The target is the small ribosomal subunit protein uS9c from the diatom Thalassiosira pseudonana. Its binding site is a stretch of strands and adjoining loops, where hydrophobic side chains lie among lysines and arginines.

Target sequence: MNTVFQKDKIGIGKRKRAVARVFLVPGTGTITINKVSGEKYLQYNTNYLNAIKAPLEKLNLTNQFDIVAIVRGGGLTGQTDSIKLGVARLLCKMEHENRLVLKPFGFLSRDARIKERKKYGLRKARKASQYSKR

Starting minibinder, 90 residues: EELTEEEEQLLQFILNAILDLIEALFDEDEEDFSDETREEINALIDLYIAIYKDRSHLKEYYEIQKKYSHEEDAREAAKAVVKAFKEVQQ

The two are predicted to dock like this:
Amino acid sequence: MNTVFQKDKIGIGKRKRAVARVFLVPGTGTITINKVSGEKYLQYNTNYLNAIKAPLEKLNLTNQFDIVAIVRGGGLTGQTDSIKLGVARLLCKMEHENRLVLKPFGFLSRDARIKERKKYGLRKARKASQYSKR
Amino acid sequence: EELTEEEEQLLQFILNAILDLIEALFDEDEEDFSDETREEINALIDLYIAIYKDRSHLKEYYEIQKKYSHEEDAREAAKAVVKAFKEVQQ
């Protein structure tokens, strides 16, 4: 009955203290953040504006959708990253194959600086201090 | 093409309704949207998209929105427009 319809049209991105909830509507490529134009909100910083558009640019959708976001917490860099993450996640909900294009660029990761973890137990098992004796 | 001002007003009304719902959840410190609230937001987004693509029912939606503006807040008016939209889809 409701099979083709996406049930959740809101993308959520979290980057440390920043949380963004975003959605896309058909349009001309505008950005609205917290009910003001994205240009004014981001102080006309083209690096931040381009970062938010990057997921759409990789899919050649930049001028087909307007980005609308509500964001709270963090600073402008964290907020920009959270919006970018929310947009990327939403694009993957719209079309699953978008994940193949977006994932290699790290758009789907909360922290692009994620280090490889070492194997469990390299940090000294806490039980060693518990079992000092037989 | 006609009534461009009315089209923009209705689209802005719908957009504001979506934003108010999202913002109210932030203000209430809720971590998760309820299923009802998610469905309400998703339906408003679908309505926005439909009006952007097809304006043949615009006057009907506008009249419904105006009927509720006197005594109800924007959320009830938006629900009424969404209900009319779903009936057109049937």
């Amino acid at each position: 009955m409701n099979t083709v319809f996406q049930k959740d049209k809101i993308g959520i991105g979290k980057r440390k203290r920043a949380v963004a909830r975003v959605f896309l509507v058909p349009g001309t490529g505008t950005i609205t953040i917290n009910k003001v134009s994205g240009e004014k909100y981001l102080q006309y910083n083209t690096n931040y504006l381009n970062a938010i558009k990057a997921p759409l640019e990789k899919l050649n959708l930049t001028n087909q959708f307007d980005i609308v976001a509500i964001v709270r917490g963090g600073g402008l860099t964290g907020q920009t990253d959270s919006i970018k993450l929310g947009v990327a996640r939403l694009l993957c909900k719209m079309e699953h194959e978008n994940r193949l294009v977006l994932k290699p660029f790290g758009f789907l990761s909360r922290d692009a600086r994620i280090k490889e973890r070492k194997k469990y137990g390299l940090r000294k098992a806490r039980k060693a201090s518990q079992y000092s004796k037989r | 093409e006609e009534l461009t001002e009315e089209e923009e007003q209705l689209l802005q009304f719908i957009l504001n309704a979506i934003l108010d719902l999202i913002e109210a959840l932030f203000d209430e410190d809720e971590e998760d949207f309820s299923d009802e609230t998610r469905e309400e937001i998703n339906a408003l987004i679908d309505l926005y998209i439909a009006i952007y693509k097809d304006r043949s029912h615009l006057k009907e939606y506008y009249e419904i929105q105006k009927k509720y503006s006197h005594e109800e807040d924007a959320r009830e008016a938006a629900k009424a427009v969404v209900k009319a939209f779903k009936e057109v889809q049937q």

At the outset, the binder's helix 1 and the loop after it cover target Arg21, Phe23, Val68 and Ile70, while helix 2 runs from target Lys7 and Lys9 across to Pro26 and Gly27. Every verdict on binding, like every structure, comes from computed prediction rather than measurement. Each round is compared with the parent sequence, meaning the best design so far.

## Round 1: positions 19 and 26

Leu19Ile + Phe26Trp is predicted to bind better. In helix 1, Ile19 keeps the leucine's partners, target Phe23, Lys35, Val68 and Ile70. In the loop, Trp26 still covers target Val19, Arg21, Ile70 and Arg72, and adds contact with Val71 and a backbone hydrogen bond to Arg21. Binder Glu23 and Asp27 lose their salt bridges, but the broader ring and new backbone bonds from binder Ile22 and Leu25 to target Arg21 may more than compensate. Both replacements enter the parent sequence.

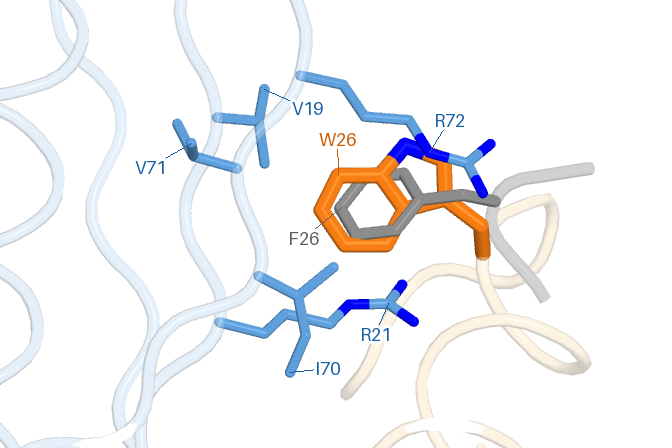
Phe26Trp, with the old side chain gray, the new one orange, and target Val19, Arg21, Ile70, Val71 and Arg72 blue. In every panel, a dashed line is a polar contact in that particular model; the text counts only contacts that most of the models share.

## Round 2: positions 42 and 45

Asn42Lys + Ile45Tyr, both in helix 2, ranks lower. Asn42 hydrogen-bonds to the backbone of target Lys7 and Lys9, whereas lysine only grazes Lys7. Tyr45 leaves the isoleucine's place against target Lys9 and Phe23 for Val25 and the Leu24 backbone, and binder Asp46 loses its salt bridge. A looser hold on the target loop around Lys9 is a plausible cause.

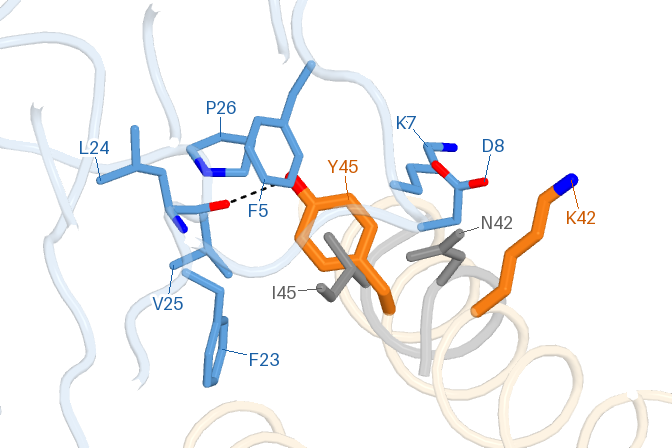
Asn42Lys + Ile45Tyr near target Lys7, Asp8, Phe23, Leu24 and Val25.

## Round 3: positions 28 and 33

The loop pair Glu28Gln + Phe33Asn is predicted to be neutral and is not kept. Both positions let go of target Arg21, and the binder shifts. Its Leu15 leaves the hydrophobic patch, perhaps offset by new helix 1 contacts with target Lys35 and Arg72.

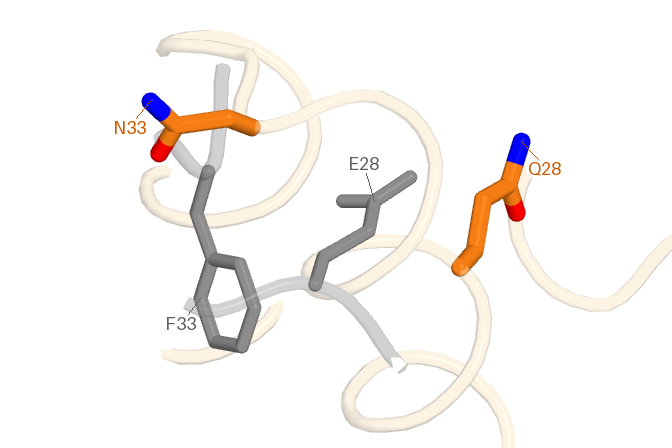
Glu28Gln + Phe33Asn, with the old binder superimposed on the new pose.

## Round 4: positions 28 and 38

With Glu28Tyr + Arg38Tyr the ranking is about the same, and the parent sequence stands. Loop residue 28 bonds to target Arg21 through its backbone, which tyrosine does too. In helix 2, Tyr38 rests against target Asp8 where arginine forms a salt bridge, suggesting that this charge pair is dispensable.

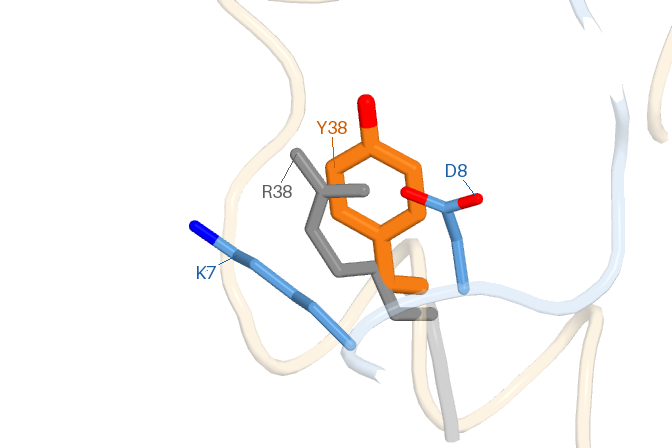
Arg38Tyr beside target Lys7 and Asp8.

## Round 5: positions 19 and 48

Ile19Arg + Tyr48Arg is predicted to diminish binding. Arg19 reaches the same residues as isoleucine but brings a charge to target Phe23, Val68 and Ile70. In helix 2, Arg48 keeps target Val25 and loses Pro26. Charged groups probably suit these nonpolar surfaces poorly, though the two effects cannot be separated.

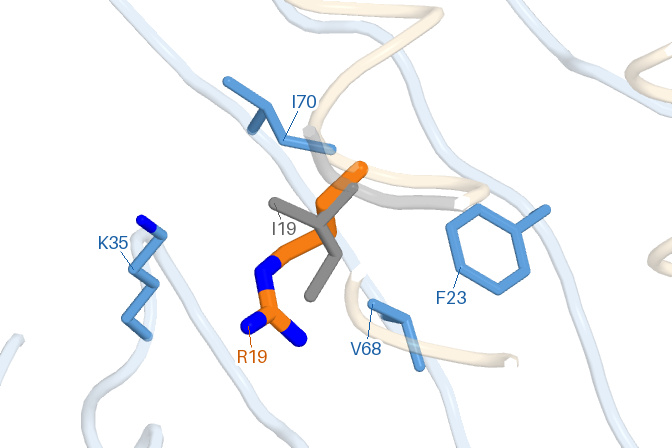
Ile19Arg among target Phe23, Lys35, Val68 and Ile70.

## Round 6: positions 30 and 38

Glu30Ile + Arg38Phe leaves predicted binding essentially unchanged and is set aside. In the loop, Ile30 extends the glutamate's contact with target Ile12 to Ile10 and Arg21. Phe38 gives up the salt bridge and lies along target Lys7 and Asp8. The added nonpolar contact brings no evident net gain.

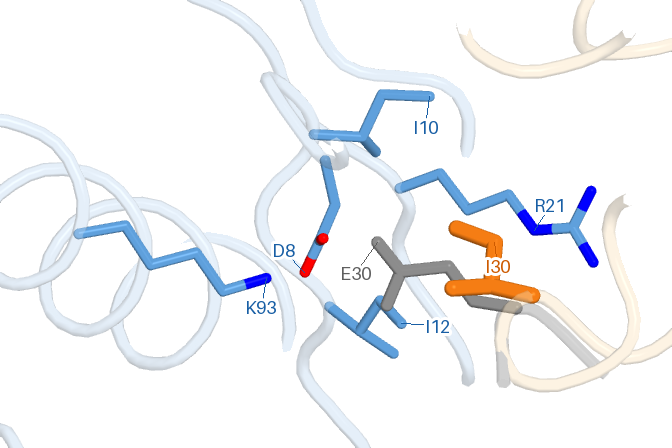
Glu30Ile near target Ile10, Ile12 and Arg21.

## Round 7: positions 29 and 45

Asp29Tyr + Ile45Ala is predicted to bind far worse. Loop residue 29 goes from no stable contact to brushing target Arg21. Ala45 keeps target Phe23 but exchanges Lys9 for Ile10, and the binder moves, lifting its Leu15 off target Phe23, Val25 and Val68. A similar Leu15 loss is tolerated in round 3, so the missing bulk at position 45 may matter more.

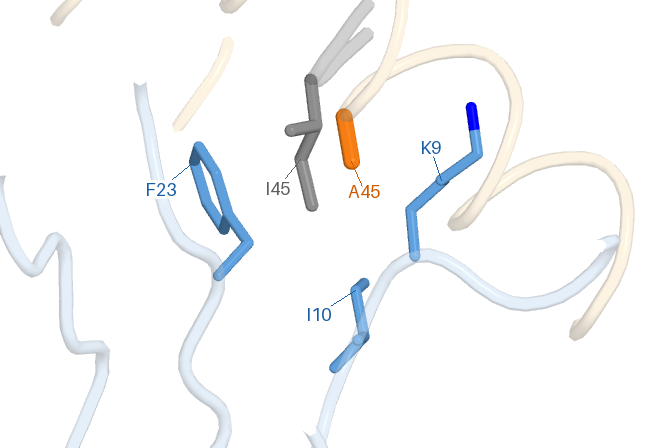
Ile45Ala with target Lys9, Ile10 and Phe23, the old binder overlaid on the new pose.

## Round 8: positions 33 and 48

Phe33Thr + Tyr48Glu is predicted to be strongly deleterious. In the parent sequence, Phe33 leans on target Arg21 and Tyr48 covers target Val25 and Pro26. The variant cannot be placed reliably, so its contacts offer no explanation. Since round 3 tolerates losing Phe33, suspicion falls on the charged Glu48.

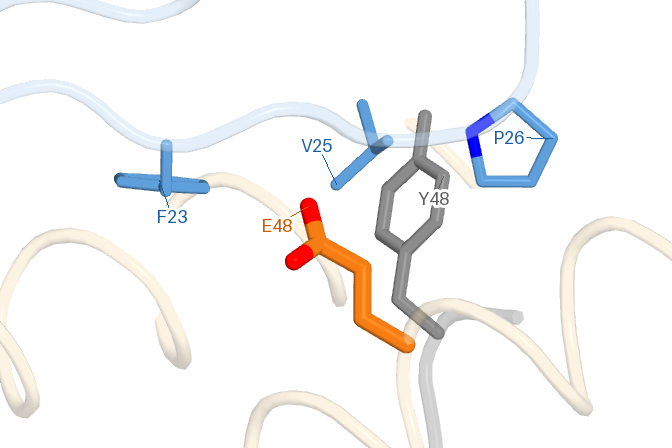
Tyr48Glu with target Phe23, Val25 and Pro26, the variant overlaid on the earlier design's pose.

## Round 9: positions 20 and 49

Asp20Asn + Ile49Thr ranks higher and becomes the parent sequence. In helix 1, Asn20 turns a salt bridge with target Lys35 into a hydrogen bond, and binder Glu23 regains its own bridge to that lysine. In helix 2, Thr49 touches target Pro26 as isoleucine does. The lysine may be better served by an amide and a carboxylate together, but neither replacement is tested alone.

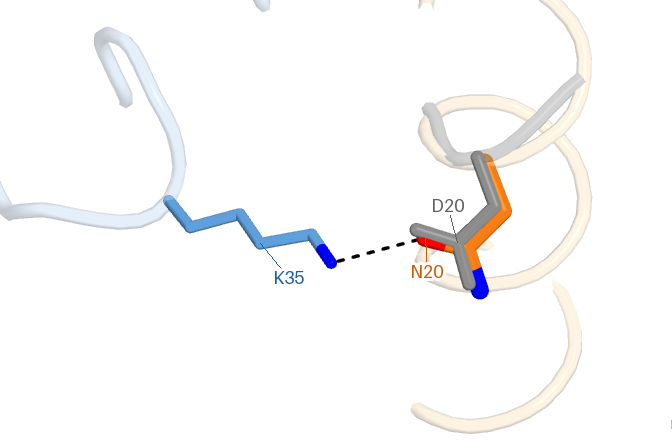
Asp20Asn next to target Lys35.

## Round 10: positions 18 and 38

Ile18Thr + Arg38Phe ranks about level with the parent sequence, which is retained. In helix 1, threonine, branched like isoleucine, preserves the contact with target Phe23. Phe38 loses the bridge to target Asp8 and only skims Lys7, again suggesting that the bridge contributes little.

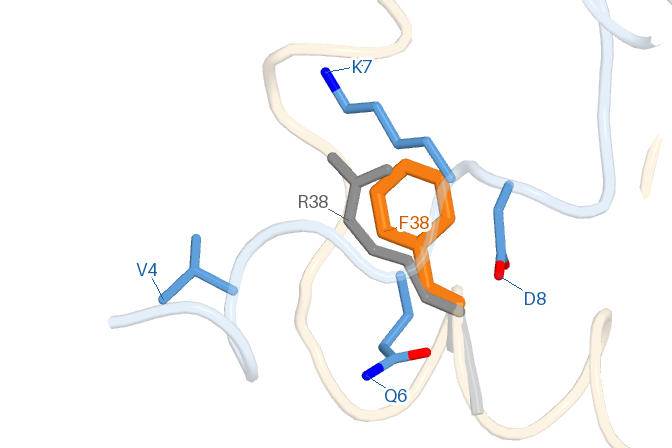
Arg38Phe near target Val4, Gln6, Lys7 and Asp8.

## Round 11: positions 23 and 33

The prediction for Glu23Asp + Phe33Ile is neutral, and neither is carried forward. The shorter acid in helix 1 switches its salt bridge from target Lys35 to Arg72, possibly an even trade. Ile33 lacks the phenylalanine's contact with target Arg21, at little apparent cost.

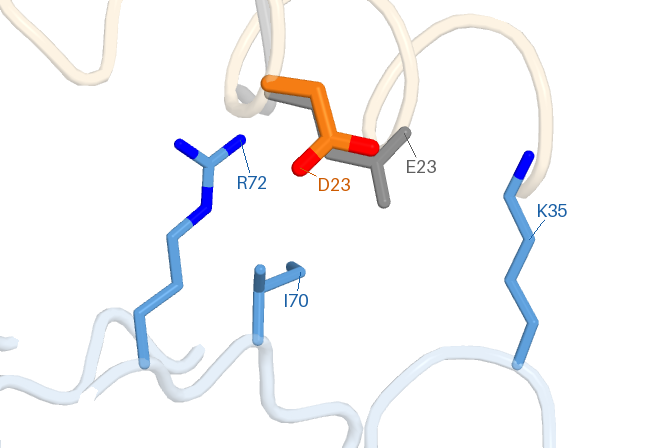
Glu23Asp with target Lys35, Ile70 and Arg72.

## Round 12: positions 19 and 26

Ile19Tyr + Trp26Tyr is predicted to bind worse. Tyr19 loses target Phe23. Tyr26 loses target Val71, although it hydrogen-bonds to the backbone of Val19, Arg21 and Ile70. Binder Asn20 also releases target Lys35. The new polar bonds seem not to repay the poorer hydrophobic fit on the strands.

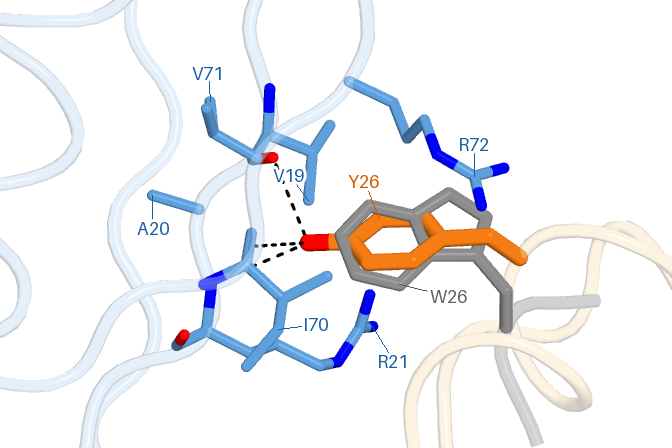
Trp26Tyr against target Val19, Arg21, Ile70, Val71 and Arg72.

## Round 13: positions 42 and 46

Asn42Gln + Asp46Gln, in helix 2, is predicted to be deleterious. Gln42 still touches target Lys9 but misses the backbone bonds to Lys7 and Lys9, presumably because its amide sits a carbon farther out. Uncharged Gln46 loses the salt bridge to target Lys9 and finds no lasting partner. Either loss could account for the drop.

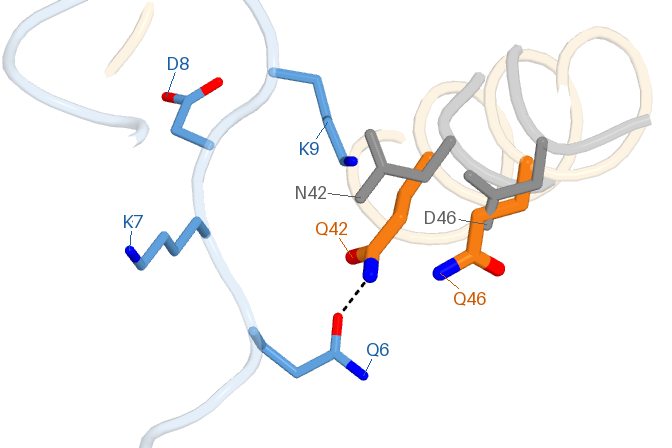
Asn42Gln + Asp46Gln along target Gln6, Lys7, Asp8 and Lys9.

## Round 14: positions 15 and 22

With Leu15Ala + Ile22Val in helix 1, the design ranks lower. Leu15 spans target Phe23, Val25 and Val68, while alanine scarcely reaches Phe23. Val22 keeps target Arg21 and Ile70 but loses Ile10, Phe23 and the backbone bond to Arg21. The smaller side chains likely leave the hydrophobic center underfilled.

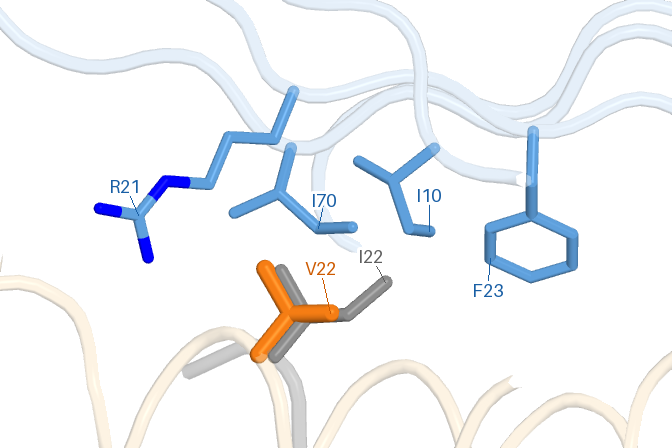
Ile22Val with target Ile10, Arg21, Phe23 and Ile70.

## Round 15: positions 42 and 48

Asn42Ile + Tyr48Leu is predicted to diminish binding. Ile42 stays against target Lys9, but its side chain cannot hydrogen-bond to the target backbone. Leu48 preserves the tyrosine's contact with target Val25. As in rounds 2 and 13, the decline accompanies loss of the Asn42 bonds, which points to their importance without isolating it.

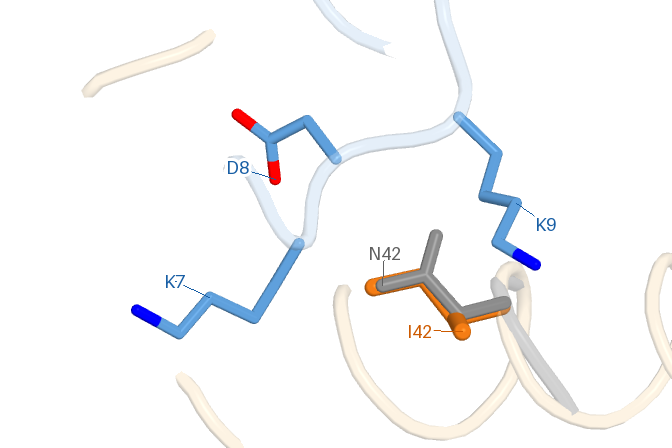
Asn42Ile beside target Lys7, Asp8 and Lys9.

## Round 16: positions 2 and 52

Glu2Pro + Tyr52Trp is predicted to boost binding, and both replacements join the parent sequence. In helix 2, Trp52 retains target Pro26 and Gly27 and extends to Thr28. Residue 2, in the binder's opening loop, has no regular target contact in either form. The larger ring is the likelier cause, although an indirect effect of proline remains possible.

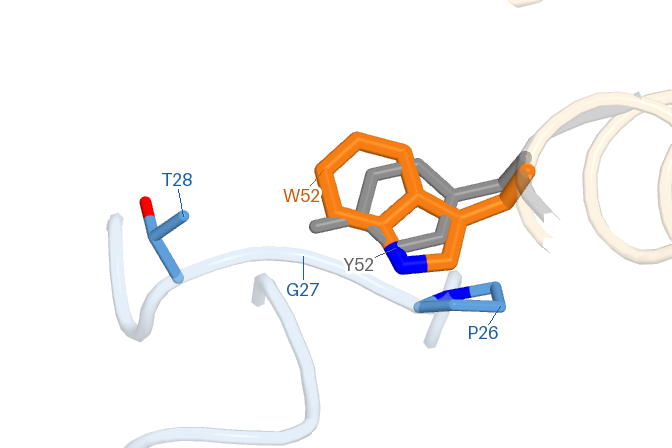
Tyr52Trp over target Pro26, Gly27 and Thr28.

## Round 17: positions 18 and 57

Ile18Ala + His57Leu ranks lower. Ala18 still meets target Phe23, and position 57 in helix 3 stays off the interface. Binder Tyr48 loses target Pro26, while binder Leu15 gains target Val68. These contacts do not clearly explain the result, though alanine may be too small where threonine suffices.

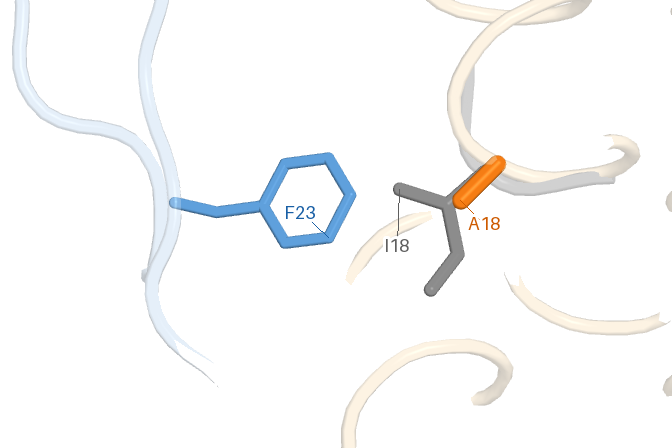
Ile18Ala next to target Phe23.

## Round 18: positions 38 and 41

For Arg38Leu + Ile41Phe in helix 2, predicted binding is worse. Leu38 reduces the salt bridge with target Asp8 to a glancing contact, and Phe41 sits against target Ile10 as isoleucine does. Other rounds lose that bridge without penalty, so the ring at 41 may fit poorly, but the contacts leave this open.

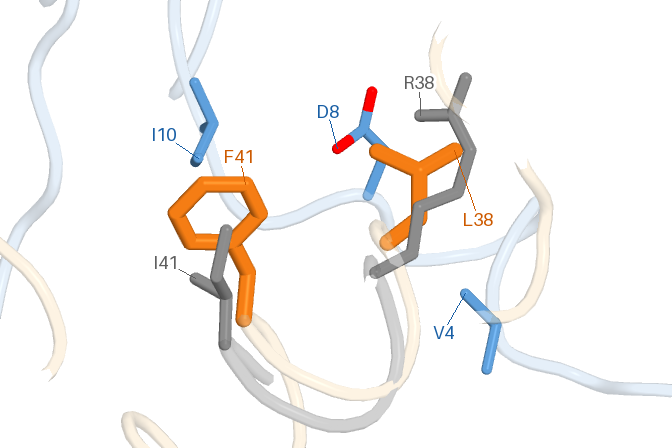
Arg38Leu + Ile41Phe with target Val4, Asp8 and Ile10.

## The final design

The best design is that of round 16, which ranks far higher than the start and carries Glu2Pro + Leu19Ile + Asp20Asn + Phe26Trp + Ile49Thr + Tyr52Trp.

Final sequence: EPLTEEEEQLLQFILNAIINLIEALWDEDEEDFSDETREEINALIDLYTAIWKDRSHLKEYYEIQKKYSHEEDAREAAKAVVKAFKEVQQ

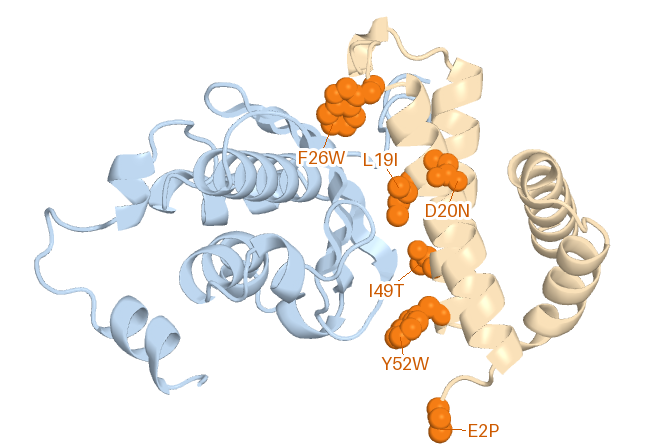
The final complex, target pale blue and binder pale orange, with side chains that differ from the start as orange spheres.

## What the target wants

Replacements come in pairs throughout, so preferences at single positions are inferred. The predictions favor substantial aliphatic side chains at binder positions 15, 19, 22 and 45, around target Phe23, supported by a branched residue at 18 and isoleucine at 41. They favor broad rings at the edges: binder Trp26 by target Arg21 and Arg72, and binder Tyr48 and Trp52 along target Val25 to Thr28. The preferred polar contacts join binder Asn42 and Asp46 to the target's Lys9 loop, and binder Asn20 and Glu23 to target Lys35.

Binder positions 28, 30, 33 and 38 appear more forgiving. The predictions argue against charges at 19 or 48, shrinking the central hydrophobic side chains, tyrosine at 19 or 45, and replacements of Asn42 that give up its bonds to the target backbone.